Student: The target is the [ribosomal protein bS18]-alanine N-acetyltransferase from the pseudomallei group.

Target sequence: MTDRYLAPMTDADLDEVVEIERAAYEFPWSRGNFEDSLRNGYFGVCMRHVTGVLVGYCVLMPVVDEMHLLNLCVAPVAQRSGVGLALLREAVRIARAERLDGVLLEVRPSNPRAIRLYERFGFVSVGRRRNYYPAKHRSREDAIVMRLALTKEGGAHGMD

Starting minibinder: MPRLRITRLRLSESDDSDSASIEVEYEGEPSQEIEFDGKEAARRHFRYLEFLSSSPYMPPQIQI

A model of the two together, with the target as the first chain:
Amino acid sequence: MTDRYLAPMTDADLDEVVEIERAAYEFPWSRGNFEDSLRNGYFGVCMRHVTGVLVGYCVLMPVVDEMHLLNLCVAPVAQRSGVGLALLREAVRIARAERLDGVLLEVRPSNPRAIRLYERFGFVSVGRRRNYYPAKHRSREDAIVMRLALTKEGGAHGMD
Amino acid sequence: MPRLRITRLRLSESDDSDSASIEVEYEGEPSQEIEFDGKEAARRHFRYLEFLSSSPYMPPQIQI
């Protein structure tokens, strides 16, 4: 029995989304960033506990043939409970429904838990952005560019 | 967060290996370099960035 559900993100969610965003990140998105994302037609997804408590969300930007996973956030109280995996599964489901060729993301090398989740899901490293992320002491950290290929090209009627 | 505006893109491919890189220039910022282990991955990402360069856009923000 599942105790959580997914729903499209709307303006009505944004107070709660911004509260979690500020708690989770040193450089959070603003409310305006989320509003602009929805206005531009990006995909926003919320996950809630059945009691109504927001437990996570993600934002996806379609560009040409790729879906870019821009933001995936799990509320601190819900971490290590499968919310991140469920949001990632939904992101991939949306990308397939939109007939896109792949899902892209960037991740810090210093976040091995996220990397393991992405690798287990089938993402592979395809590139590296040097000194992309800000880091402590005015330093910077690379980003690993990862991609999940989607198999929609097998349109030769049942060959895949 | 302020929007990013890509002002220049350059794809460089090695003749001797499968490596490639993309140099990205943003308005008012130093250039960045993205290194790839495969030319096809670099070409795919280059098309993606070319599309983004047609107008200002919100920067991707990867959350850990």

Tutor: All structures and binding effects here are computed estimates, which only experiments could confirm.

Student: The first candidate is Q63D. The binder's Gln63 rests against target Tyr25. What happens?

Tutor: Predicted binding is essentially unchanged. Asp63 forms a salt bridge with target Arg108 but leaves Tyr25, perhaps an even trade. We keep the starting sequence as the working design.

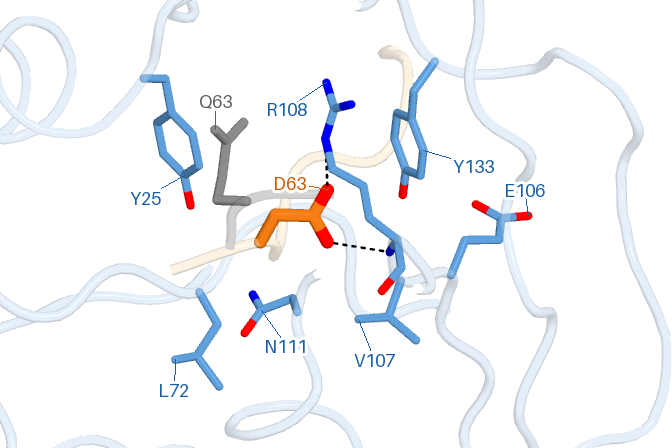
Q63D near target Tyr25 and Arg108, with the old side chain gray, the new one orange and target residues blue. The close-ups each come from a single predicted structure, whose polar contacts are dashed; the text goes by what most predictions agree on, which may be fewer bonds.

Student: What about L52K? Leu52, in the binder's helix, touches target Val63.

Tutor: The modelled interaction gets weaker, so Leu52 stays. Lys52 cannot be placed reliably, though a positive charge may suit this nonpolar spot poorly.

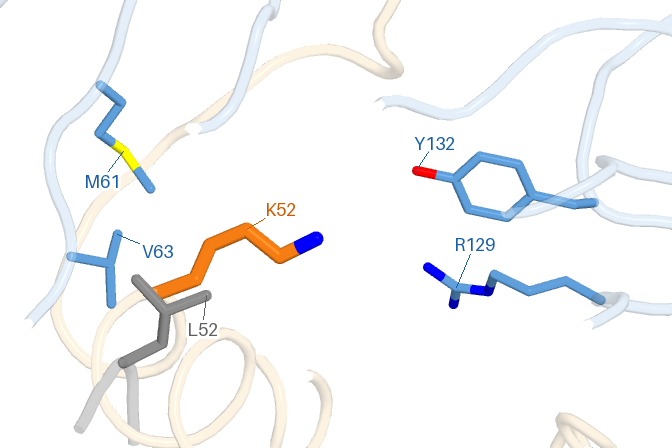
L52K with target Met61 and Val63.

Student: And Q63E, at the glutamine beside target Tyr25?

Tutor: Predicted binding is about the same, and Gln63 stays. Glu63 keeps Tyr25 and pairs its backbone with target Leu72 and Val74, without evident benefit.

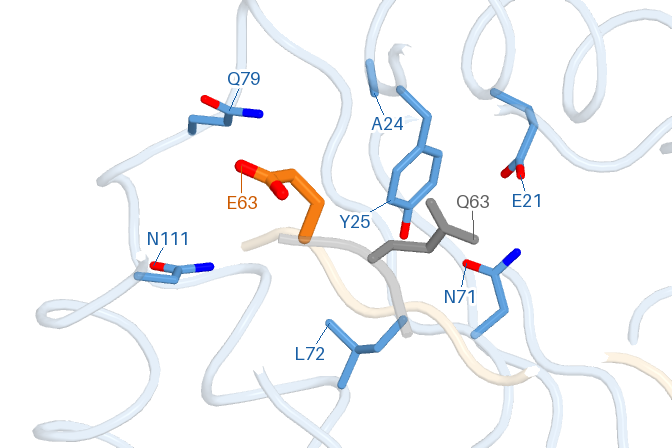
Q63E with target Tyr25 and Leu72.

Student: Next come M58A and I62N. The binder's loop residue Met58 grazes target Asn33, while Ile62, in its final strand, contacts target Glu106 and Tyr133.

Tutor: Predicted binding is greatly improved, and this becomes the working design. The binder shifts, setting Ala58 against target Trp29 and Asn33. Asn62 meets target Val107 and Tyr118, and hydrogen-bonds through its backbone to Tyr25 and Asn111. Its amide also bonds to the target's Glu106 backbone, which isoleucine's side chain cannot do. That may help, but the two changes share the credit.

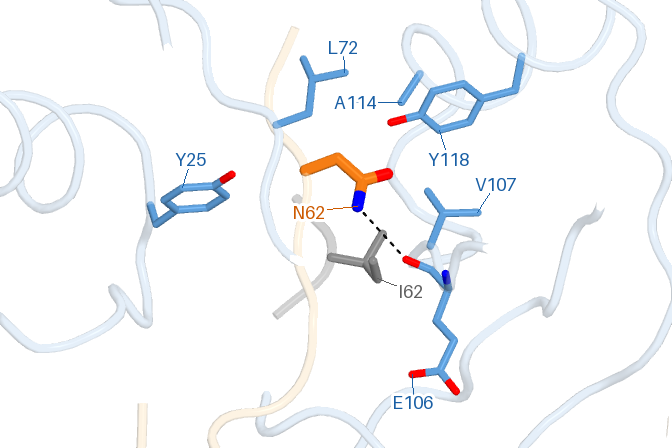
I62N with target Tyr25, Glu106, Val107 and Tyr118, the old binder superimposed on the new pose.

Student: How about M1A with E33Y? The binder's Met1 lies against target Phe27, Trp29 and Pro134, and Glu33 pairs backbones with target Arg130.

Tutor: The modelled interaction gets much weaker, so both are dropped. Tyr33 keeps the pairing, but Ala1 retains only a backbone bond to target Pro28. Losing methionine's reach to those rings is a plausible, unisolated cause.

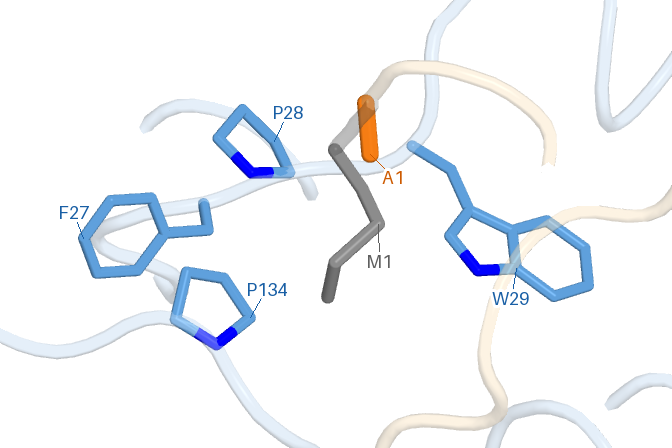
M1A with target Phe27, Pro28, Trp29 and Pro134.

Student: Then P2G and A58G? Pro2 has no lasting target contact, and Ala58 touches target Trp29 and Asn33.

Tutor: Predicted binding is sharply reduced, and neither stays. Both glycines merely brush the target, and the binder's Met1 loses target Phe27 and Trp29. The added flexibility may loosen both loops.

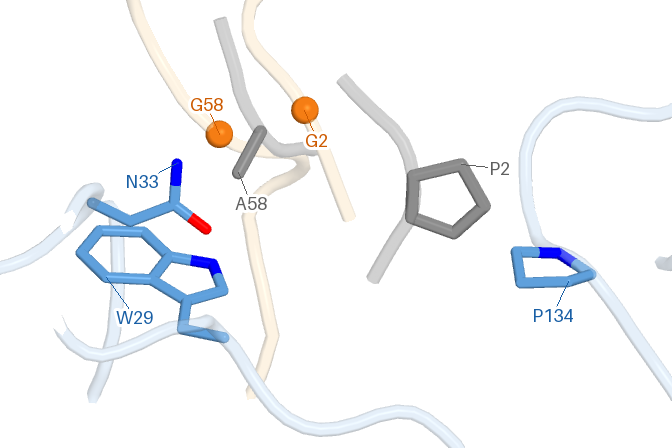
P2G and A58G with target Trp29, Asn33 and Pro134.

Student: What does Y48V do? The binder's Tyr48 extends from the helix to target Met61, His68 and Leu70.

Tutor: It makes the modelled interaction far weaker, so tyrosine stays. Val48 touches target Val63 and Glu66 instead, and the binder's Arg44 loses its salt bridge to Glu66. A large ring probably fills this site better.

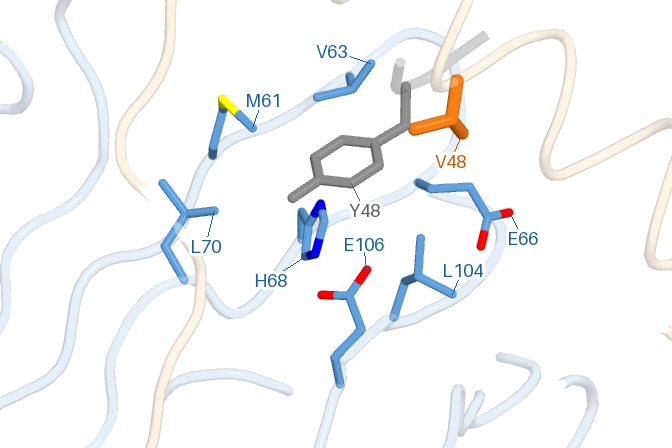
Y48V with target Met61, Val63, Glu66, His68 and Leu70.

Student: Suppose Y48K replaces that tyrosine, while A58E replaces the alanine beside target Trp29?

Tutor: Predicted binding is greatly reduced, and the pair is discarded. In a shifted pose, Lys48 contacts target Val63 and Leu104 and hydrogen-bonds to His68, while Glu58 finds no steady partner. Both charges may be poor substitutes for close packing.

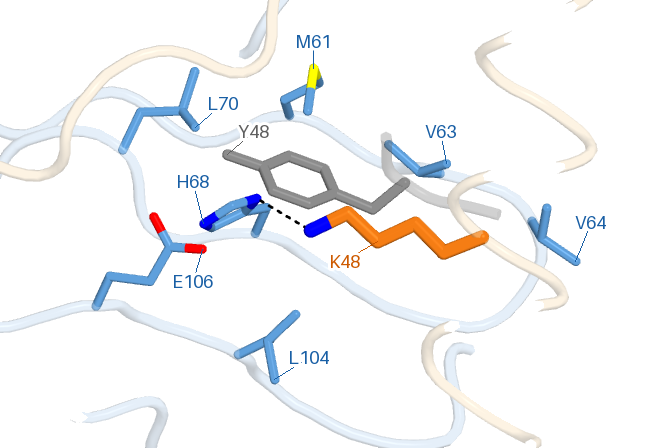
Y48K with target Met61, Val63, His68 and Leu104.

Student: And I34V with H45A? Strand residue Ile34 touches target Arg129. Helix residue His45 contacts target Val145 and hydrogen-bonds to Glu106.

Tutor: The modelled interaction gets much weaker, so neither is kept. Val34 still reaches Arg129, whereas Ala45 loses steady contact. The space vacated by histidine is the likelier problem.

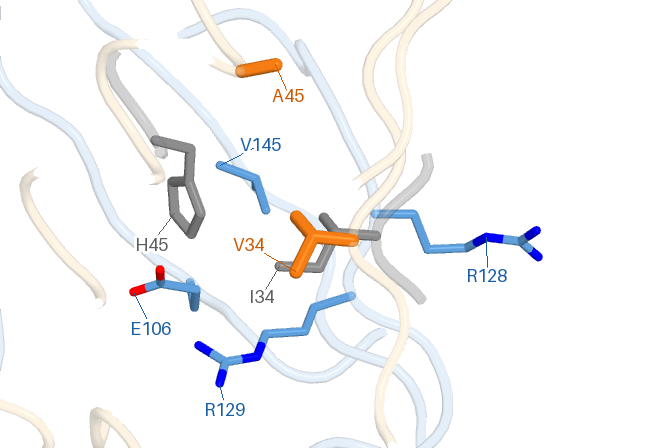
I34V and H45A with target Glu106, Arg129 and Val145.

Student: What about A41D and L52H? In the binder's helix, Ala41 touches target Val126, and Leu52 now touches target Met61.

Tutor: Predicted binding is improved, and both enter the working design. The new residues keep the same partners, so their contacts don't explain the gain. Elsewhere, the binder's Leu4 picks up target Tyr132, and its Ile64 picks up target Val74.

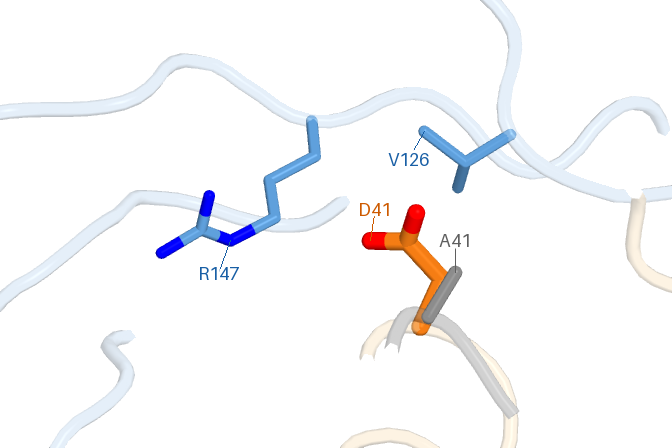
A41D with target Val126 and Arg147.

Student: Next, D41A with F51A. Asp41 sits against target Val126, and Phe51 covers target Met61, Val63 and Val64.

Tutor: The modelled interaction gets far weaker, and we keep neither. Ala41 hardly reaches Val126, and Ala51 holds only Val64. Uncovering that hydrophobic patch probably hurts, though removing the aspartate may too.

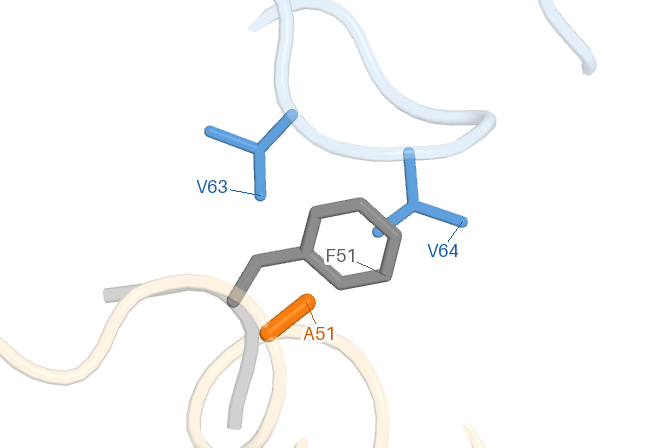
F51A with target Val63 and Val64, the old binder superimposed on the new pose.

Student: And R3S with P60Q? Arg3 brushes target Asn33 and Asp36. Pro60 contacts target Leu70, Glu106 and Tyr132, with a backbone bond to Tyr133.

Tutor: Predicted binding is much reduced, so both are rejected. Ser3 has no lasting contact. Gln60 bonds to target Glu21, Phe27 and Leu70 instead, and the binder's Met1 loses its hold around target Trp29. Proline may be needed to position this loop.

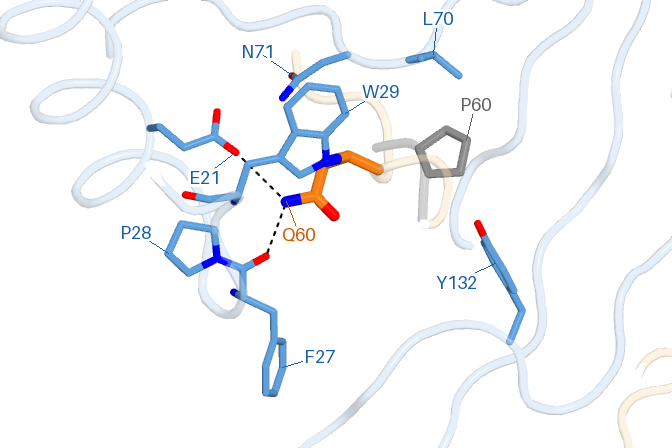
P60Q with target Glu21, Phe27, Trp29 and Leu70.

Student: What if A58M and N62I restore the original residues? Ala58 touches target Trp29, and Asn62 hydrogen-bonds to target Tyr25, Glu106, Asn111 and Tyr118.

Tutor: The modelled interaction gets much weaker, so alanine and asparagine stay. Met58 still reaches Trp29, and Ile62 touches target Leu72 and Tyr118, but of those hydrogen bonds only the one to Asn111 survives. This suggests that the site favors an amide, although the changes again come together.

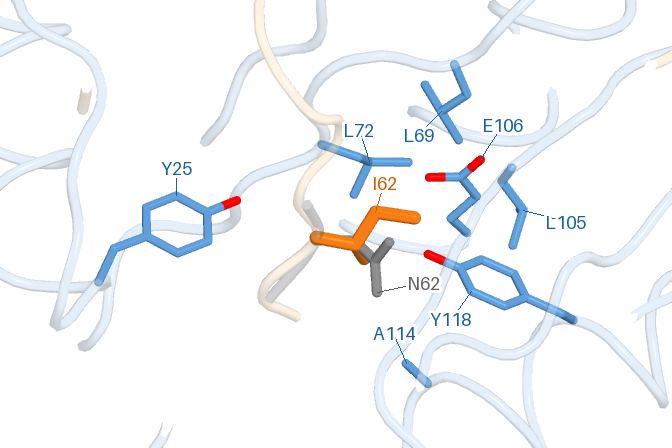
N62I with target Tyr25, Leu72, Glu106 and Tyr118.

Student: How does H45F fare? His45 touches target Val145 and hydrogen-bonds to Glu106.

Tutor: Predicted binding is improved, and Phe45 joins the working design. It gives up the hydrogen bond, stays against Glu106 and Val145, and adds target Arg129. Filling the space apparently matters more than that bond, consistent with the alanine result.

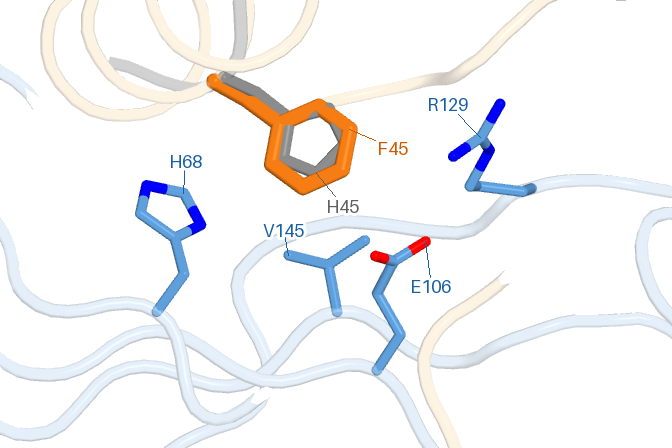
H45F with target Glu106, Arg129 and Val145.

Student: Now Y48I with Q63D. Tyr48 contacts target Met61, His68 and Leu70. Gln63 lies against target Ala24 and Tyr25 and pairs backbones with Leu72 and Val74.

Tutor: Predicted binding is greatly reduced, and both are dropped. Ile48 touches target Val63, His68 and Leu104 but misses Met61 and Leu70. Asp63 gains a salt bridge to target Arg108 but loses the pairing. Q63D was neutral earlier, which points toward the missing tyrosine, although the pose has since changed.

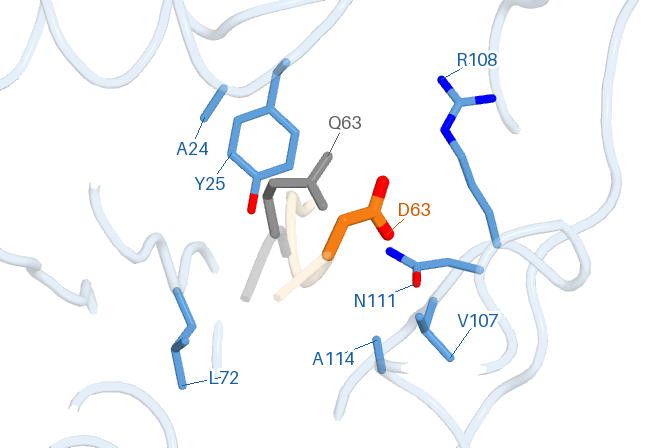
Q63D with target Ala24, Tyr25, Leu72 and Arg108.

Student: What about N62Y and I64N? Asn62 hydrogen-bonds to target Tyr25, Glu106 and Asn111, and Ile64 nestles among target Val74, Arg113, Ala114 and Leu117.

Tutor: The modelled interaction gets far weaker, so neither stays. Tyr62 touches only target Val107, and Asn64 just bonds to the Val74 backbone. The ring may be too bulky for one site and the amide too polar for the other.

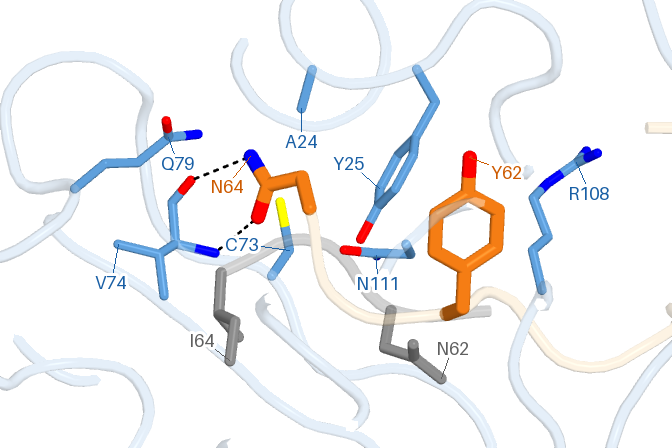
N62Y and I64N with target Tyr25, Val74 and Asn111.

Student: And M1L with Y48S? Met1 contacts target Phe27, Trp29 and Pro134, while Tyr48 contacts target Met61, His68 and Leu70.

Tutor: Predicted binding is sharply reduced, and the working design stands. Leu1 keeps Phe27 and Pro134 but misses Trp29. Ser48 touches target Val63 and hydrogen-bonds to His68, which probably cannot replace the ring's packing.

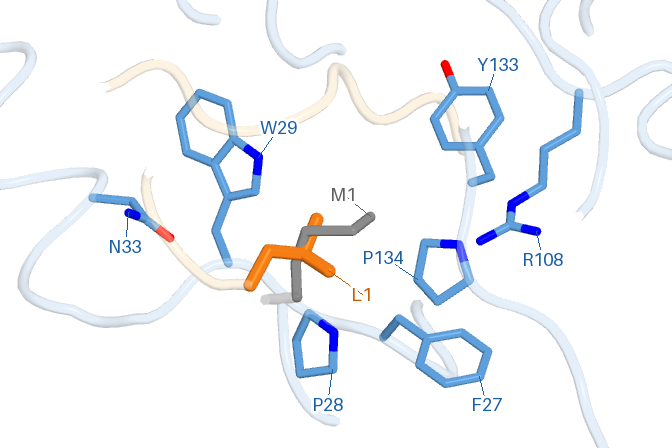
M1L with target Phe27, Trp29 and Pro134.

Student: Which design comes out best overall?

Tutor: The one carrying A41D, H45F, L52H, M58A and I62N. Its predicted binding is greatly improved over the start, and its interface is modelled with confidence.

Final sequence: MPRLRITRLRLSESDDSDSASIEVEYEGEPSQEIEFDGKEDARRFFRYLEFHSSSPYAPPQNQI

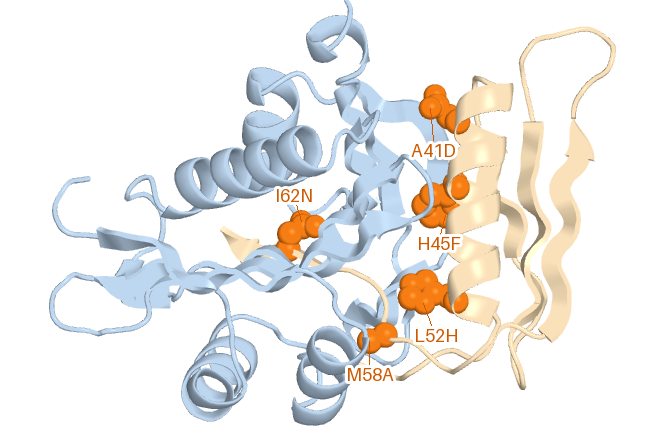
The final complex, with the target pale blue, the binder pale orange and side chains that differ from the start as orange spheres.

Student: So what does this target want from a binder?

Tutor: The predictions favor aromatic rings along the binder's helix: Phe45 against target Glu106, Arg129 and Val145, Tyr48 against target Met61, His68 and Leu70, and Phe51 over target Met61 and Val63. Beside the helix, the binder's Glu35 and Asp37 pair backbones with target Arg128 and Val126.

They also favor a tail that pairs with the target's backbone from Leu70 to Val74, with a small Ala58 beside target Trp29, a rigid Pro60, a hydrogen-bonding Asn62 and a hydrophobic Ile64. At the binder's other end, the long Met1 fits against target Phe27, Trp29 and Pro134.

The models argue against shrinking the helix's rings, putting lysine at 52 or adding glycines to the loops, and an acid at 63 brings no gain. Only the preferences at 45 and 48 and the penalty for Lys52 are backed by single changes that shift the outcome, so the other side-chain preferences are more tentative.